The target is a HEPN domain-containing protein from Pyrobaculum.

Target sequence: MPPVHPKWLERHVRHMEEALRGAERGDAQWACYNAYVAVRALLMGLQGYDPYAPLPLLTALPSLVKKVVGNPAEGVLECAYCLERRLHDPDAVKCVKCADVISQALFPASTQWAR

Starting nanobody, numbered sequentially along the chain: QVQLVESGGGLVQPGGSLRLSCAASGFTFSSYTIRSMGWFRQAPGQGLEAVAAISVISGVTYYADSVKGRFTISRDNSKNTLYLQMNSLRAEDTAVYYCAAARLPALTTPQYYDYWGQGTLVTVSS

Structure prediction before any mutation:
Amino acid sequence: MPPVHPKWLERHVRHMEEALRGAERGDAQWACYNAYVAVRALLMGLQGYDPYAPLPLLTALPSLVKKVVGNPAEGVLECAYCLERRLHDPDAVKCVKCADVISQALFPASTQWAR
Amino acid sequence: QVQLVESGGGLVQPGGSLRLSCAASGFTFSSYTIRSMGWFRQAPGQGLEAVAAISVISGVTYYADSVKGRFTISRDNSKNTLYLQMNSLRAEDTAVYYCAAARLPALTTPQYYDYWGQGTLVTVSS
Repeated sequence: MPPVHPKWLERHVRHMEEALRGAERGDAQWACYNAYVAVRALLMGLQGYDPYAPLPLLTALPSLVKKVVGNPAEGVLECAYCLERRLHDPDAVKCVKCADVISQALFPASTQWAR
Repeated sequence: QVQLVESGGGLVQPGGSLRLSCAASGFTFSSYTIRSMGWFRQAPGQGLEAVAAISVISGVTYYADSVKGRFTISRDNSKNTLYLQMNSLRAEDTAVYYCAAARLPALTTPQYYDYWGQGTLVTVSS
């Protein structure tokens, strides 16, 4: 049984696909926006937010990652700062990579060997 | 449609080496559908175990504690092939090894893996 509502997972996948398409065509702003939203979708889902309810007040991404992961690895937290900063100074490659690093950290052995 | 085909399994003595390959196809016009690839194994009478995994995008890797330092996962993007180099093999490494791919960044969680190969048998025995 997944810990995350399927709608949040679907949003994550769709936004990451759009981020990667944006990166391929050189649209750094689109890539970074979608990468950011994709990561937030996972974070909202892991906190058990109703995907059909209004979203709560926006929390800065590094703080949200700390809240959800607890003690994130140094590289994960650095990626959260990077992805947040790149909304205003886009770099498609960095945004996509940072989103992937954070997203991987959200899935590690949390369901290790799930039956 | 994504298809995964493993090869390279076989019989090997303890301490030996094998290299598994997983040829991926069906990444039509987009390589963006796959986020993670990994190797899972199932020994007789046991459940499925994540062995090693890699993020397609960032290259972040995972290794099971039982294989760290002995196994290396890698991917050749030009050949769309995933590899598992297995060194210093032990009898307990005997299993059917599966290549898998996921649309989600789930390195070790098999229920999030969308595509699976048929498996290749590795037997480590004198």

All structures and effects on binding described here come from computation, not from experiments.

## Position 57

What happens when the binder mutates I to P at position 57, in CDR2?

The mutant ranks lower than the starting design, which remains the template, the best design so far. I57 rests against the target's L20, V96 and D100. The mutant has no reliable modelled placement, but proline probably covers this largely hydrophobic patch less well.

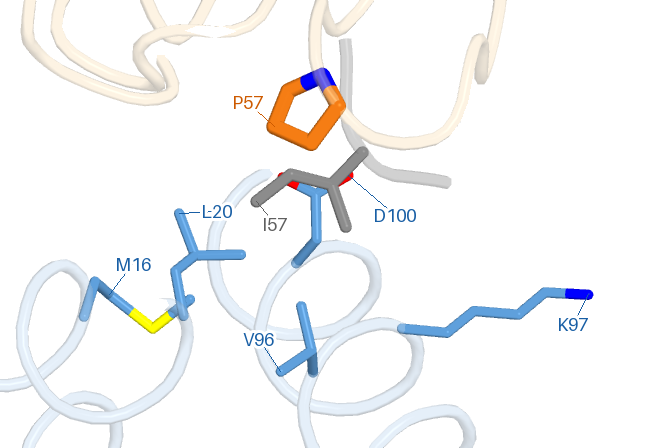
I to P at position 57, with the old side chain gray, the new one orange and target residues M16, L20, V96, K97 and D100 blue. Dashes in these pictures mark polar contacts in a single prediction; the description keeps to bonds found in a majority of the models.

## Position 58

How does S to Y at position 58, also in CDR2, fare?

It is predicted to bind far worse and is dropped. S58 hydrogen-bonds to the target's D100. A bulky ring may not fit where serine does, though the mutant's own contacts are uncertain.

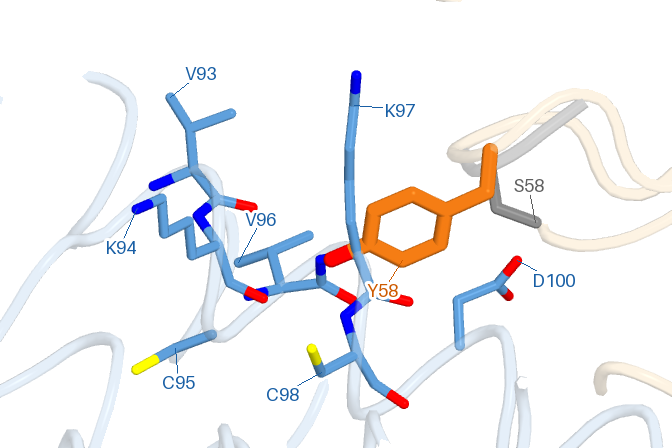
S to Y at position 58, laid onto the template's pose, with target residues including V96, K97 and D100.

## Position 36

What does S to Y at position 36, in CDR1, do?

The mutant ranks far lower, so serine stays. S36 has no consistent target contact and the mutant cannot be placed with confidence, so contacts do not explain the loss. Crowding is one possibility.

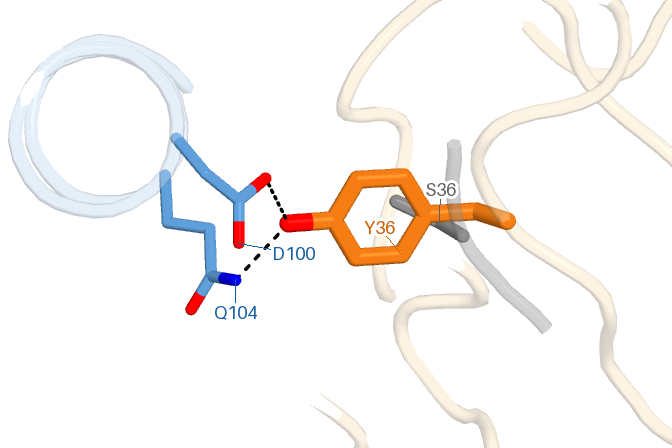
S to Y at position 36, with target residues D100 and Q104.

## Position 107

What follows from L to D at position 107, in CDR3?

Predicted binding worsens, and leucine is kept. L107 lies against the target's Q104, whereas aspartate meets target residues F107 and A109 and hydrogen-bonds to the latter's backbone. The binder shifts, separating its L104 from the target's L9 and V13, and its A106 from F107. These hydrophobic losses probably outweigh the new bond.

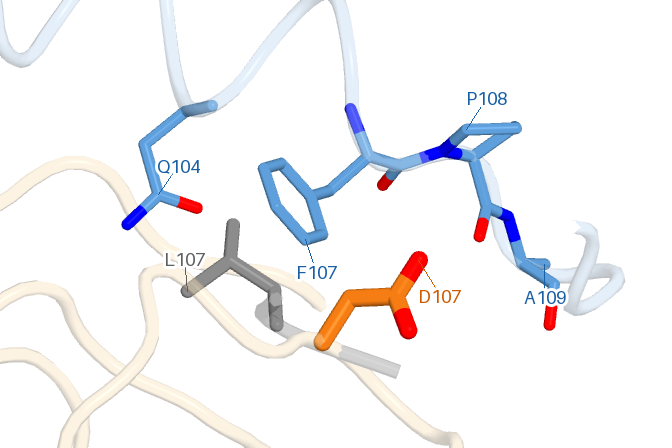
L to D at position 107, with target residues Q104, F107, P108 and A109.

## Positions 36 and 55

What if S to R at position 36 comes with S to D at position 55, in CDR2?

The pair ranks far lower and is discarded. S55 hydrogen-bonds to the target's D100, which aspartate would probably repel, and arginine adds bulk at position 36. No dependable complex emerges, and neither mutation can be singled out.

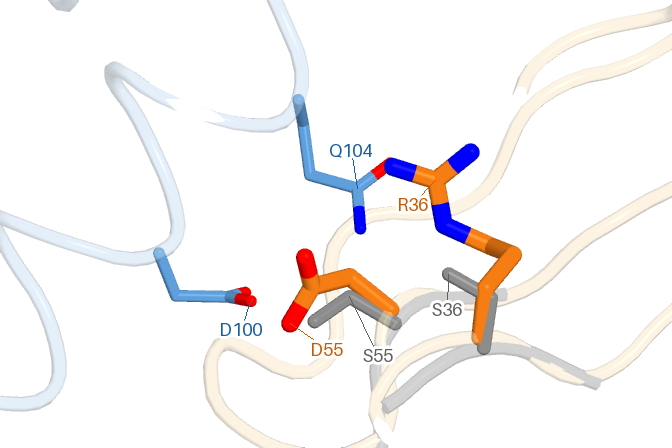
S to R at position 36 and S to D at position 55, laid onto the template's pose, with target residues D100 and Q104.

## Position 32

How does the binder respond to Y to I at position 32, in CDR1?

It is predicted to bind better and becomes the template. Y32 touches the target's L20, R21 and E24 and hydrogen-bonds to E24, while isoleucine makes no lasting contact. Losing these contacts does not explain a gain, but the binder also shifts, perhaps to a position that suits its other loops.

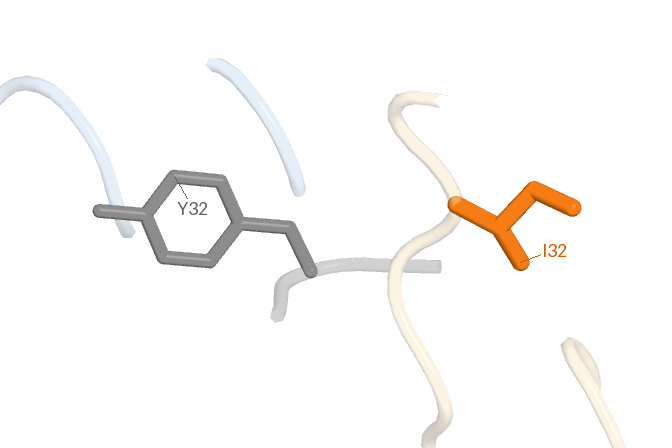
Y to I at position 32, with the old binder laid onto the new pose and no target residue near enough to draw.

## Positions 103 and 111

What comes of R to W at position 103 with Q to L at position 111, both in CDR3?

This mutant ranks far lower, leaving the template unchanged. R103 sits near the target's like-charged R115, and Q111 only grazes the target's T111 and R115. Neither contact looks valuable and the mutant's placement is uncertain, so the loss is unexplained.

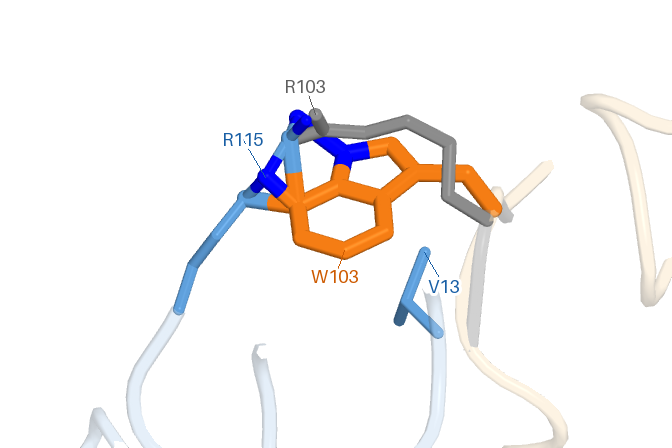
R to W at position 103, with target residues V13 and R115.

## Positions 58 and 105

Where does S to T at position 58 rank when paired with P to S at position 105, in CDR3?

It ranks lower, and neither mutation is kept. T58 retains a hydrogen bond to the target's D100 and touches K97, but lacks serine's backbone bond. S105 keeps proline's contacts with the target's S103 and Q104 and bonds to D100, but loses F107.

The binder shifts, bringing its I32 against the target's L20 and R21 and its R103 against V13. Meanwhile its R35 loses a hydrogen bond to the target's H12 and a salt bridge to D100, a plausible cost that either mutation could cause.

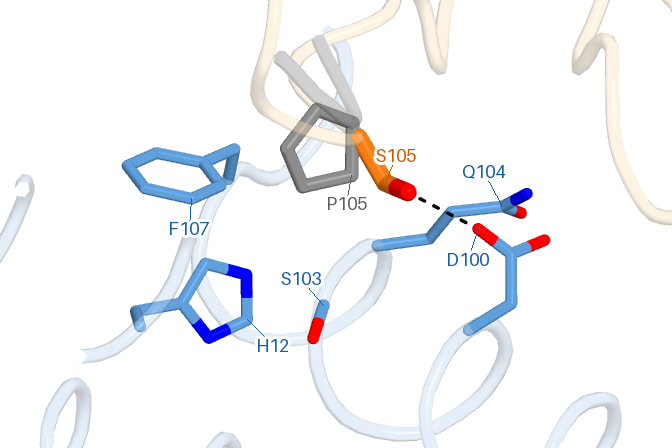
P to S at position 105, with target residues H12, D100, S103, Q104 and F107.

## Positions 58 and 103

What about S to F at position 58 with R to W at position 103?

Predicted binding is far worse, so the template stands. No trustworthy complex is modelled. Phenylalanine lacks the hydroxyl that S58 offers the target's D100, while tryptophan removes a like charge near the target's R115 but adds bulk. Either could be responsible.

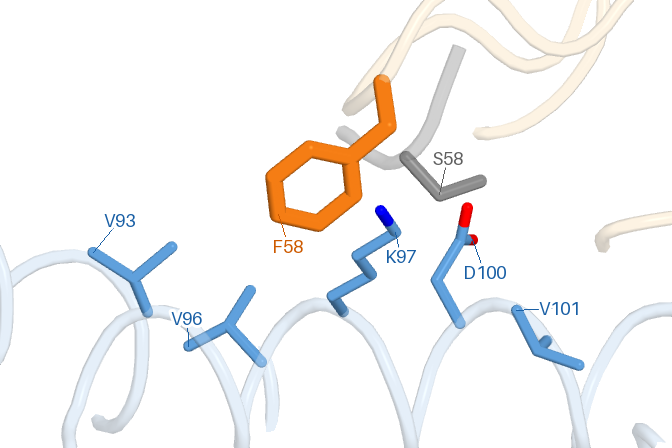
S to F at position 58, with target residues V93, V96, K97, D100 and V101.

## Position 112

What is the effect of Y to L at position 112, in CDR3?

The mutant ranks higher and takes over as the template. Leucine keeps tyrosine's packing against the target's F107, W113 and R115, trading hydrogen bonds to the S110 and W113 backbone for a backbone bond with R115. The binder's S36 and S55 gain contact with the target's Q104, which may offset its L104 leaving L9 and its A106 leaving F107.

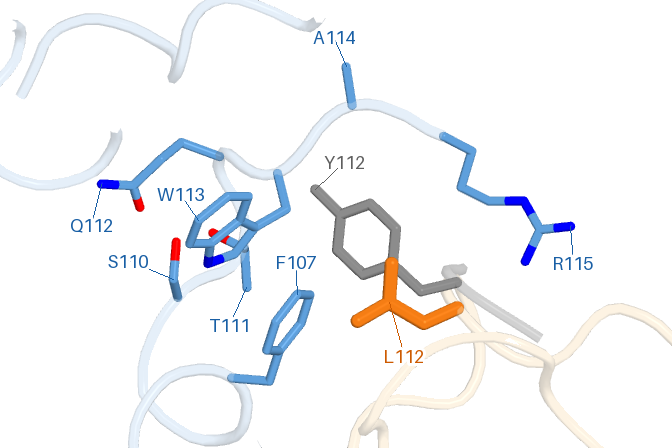
Y to L at position 112, with target residues including F107, S110, W113 and R115.

## Position 109

How does T to L at position 109, in CDR3, compare?

It ranks far lower and is set aside. Threonine only brushes the target's F107 and P108, and leucine does the same while also skimming S110. Such faint contacts do not account for so large a drop.

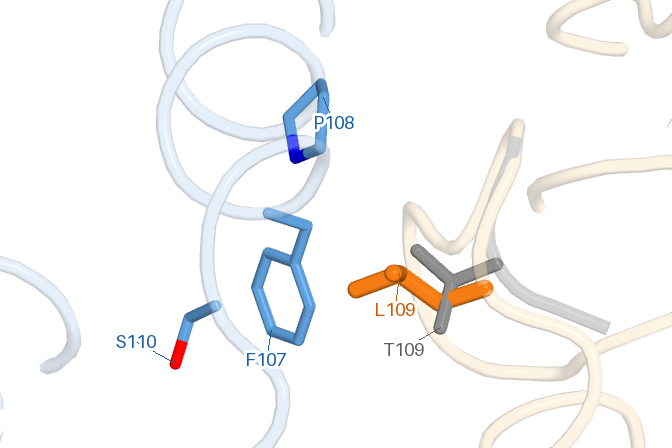
T to L at position 109, with target residues F107, P108 and S110.

## Positions 104 and 108

What happens with L to V at position 104 and T to R at position 108, both in CDR3?

The mutant is predicted to bind better, and both mutations enter the template. V104 packs against the target's L9, where L104 meets F107. R108 rests on the target's A109, where threonine hardly reaches P108. The loop may fit more snugly, but the two contributions cannot be separated.

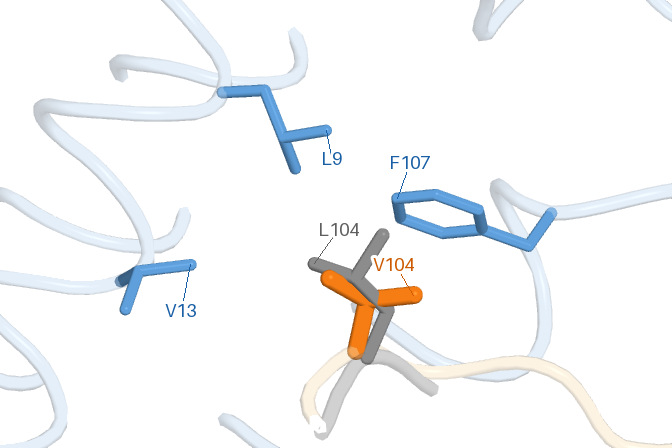
L to V at position 104, with target residues L9, V13 and F107.

## Position 109 beside R108

What does T to L at position 109 do in this template?

It ranks far lower again, and threonine stays. T109 now hydrogen-bonds to the backbone of the target's P108, which leucine's side chain cannot do. The mutant has no reliable placement, and that bond is at most part of the reason, since leucine also fares badly in the previous template, which lacks it.

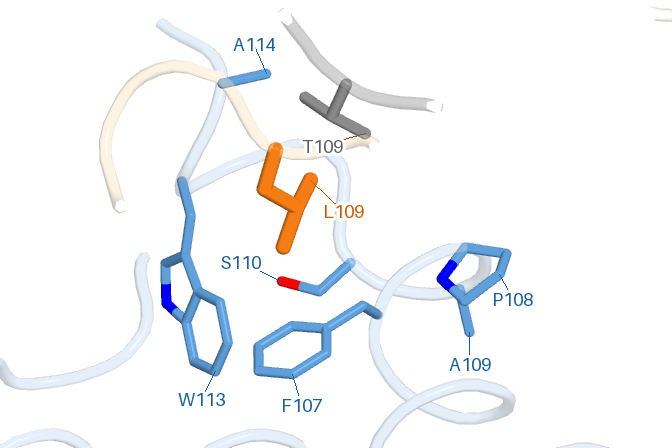
T to L at position 109, with target residues including F107, P108, A109 and S110.

## Positions 55 and 112

How do S to L at position 55 and L to R at position 112 fare together?

They are predicted to bind far worse and are not carried forward. L55 touches the target's D100 and Q104 but loses serine's hydrogen bond to D100. R112 still lies against the target's F107 and adds bonds to the F107 and P108 backbone.

The binder's V104 gains contact with F107, but its S36 and A106 lose hydrogen bonds to the target's Q104. The weakened polar network is a likely cause, though neither mutation is tested alone.

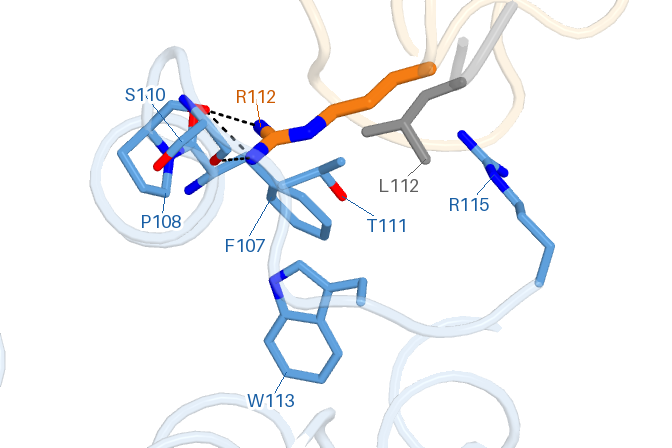
L to R at position 112, with target residues including F107, P108, W113 and R115.

## Positions 109 and 112

What if T to L at position 109 is combined with L to Y at position 112?

The combination ranks higher and becomes the template. L109 gives up threonine's hydrogen bond but packs against the target's F107 and P108. Y112 keeps the F107 contact, adds the target's W113 and bonds to the T111 and W113 backbone. The binder's V60 and V104 gain the target's V101 and F107 respectively, while its A106 loses Q104 and its R108 loses A109.

Because L109 alone ranks far lower in the same template, Y112 makes the difference, perhaps by seating the loop so that leucine can pack. Whether L109 itself adds anything is untested.

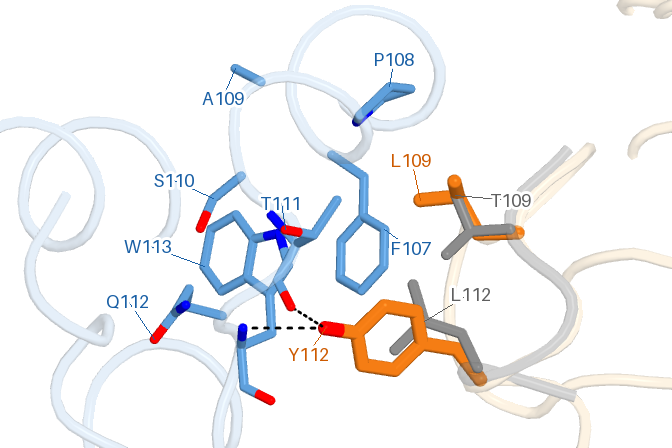
T to L at position 109 and L to Y at position 112, with target residues including F107, P108, T111 and W113.

## The overall best

Which design ranks highest?

It is this last mutant, which is predicted to bind far better than the start and has a confidently modelled interface. It differs from the start by I32, V104, R108 and L109.

Its sequence is: QVQLVESGGGLVQPGGSLRLSCAASGFTFSSITIRSMGWFRQAPGQGLEAVAAISVISGVTYYADSVKGRFTISRDNSKNTLYLQMNSLRAEDTAVYYCAAARVPALRLPQYYDYWGQGTLVTVSS

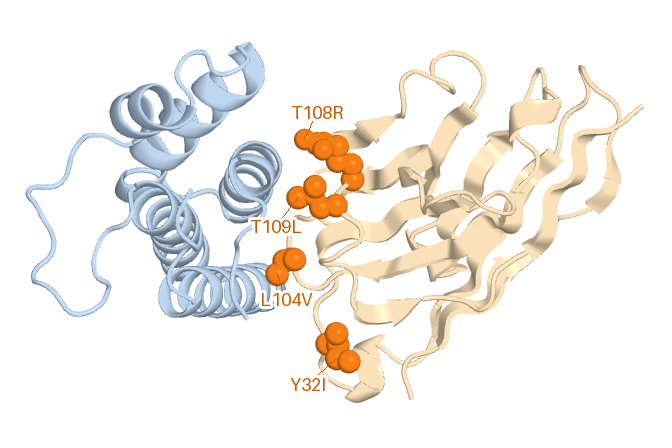
The whole final complex, with the target pale blue, the binder pale orange and side chains that differ from the start as orange spheres.

What does this target want from a binder?

The predictions favor small polar side chains facing the target's D100 and Q104, with serines at binder positions 36, 55 and 58 supplying hydrogen bonds. Nearby, the binder's R35 forms a salt bridge with D100, and its I57 covers the target's L20 and V96.

They also favor hydrophobic CDR3 residues around the target's F107, namely V104, P105, L109 and Y112, with the binder's L107 against the target's Q104. Position 32 needs no steady contact, and the choice of leucine or tyrosine at 112 depends on the rest of the loop.

The predictions argue against bulky or charged replacements for those serines, proline at 57, aspartate at 107, and leucine at 109 alongside leucine at 112. Tryptophan at 103 and serine at 105 are also suspect, though each appears only with another mutation.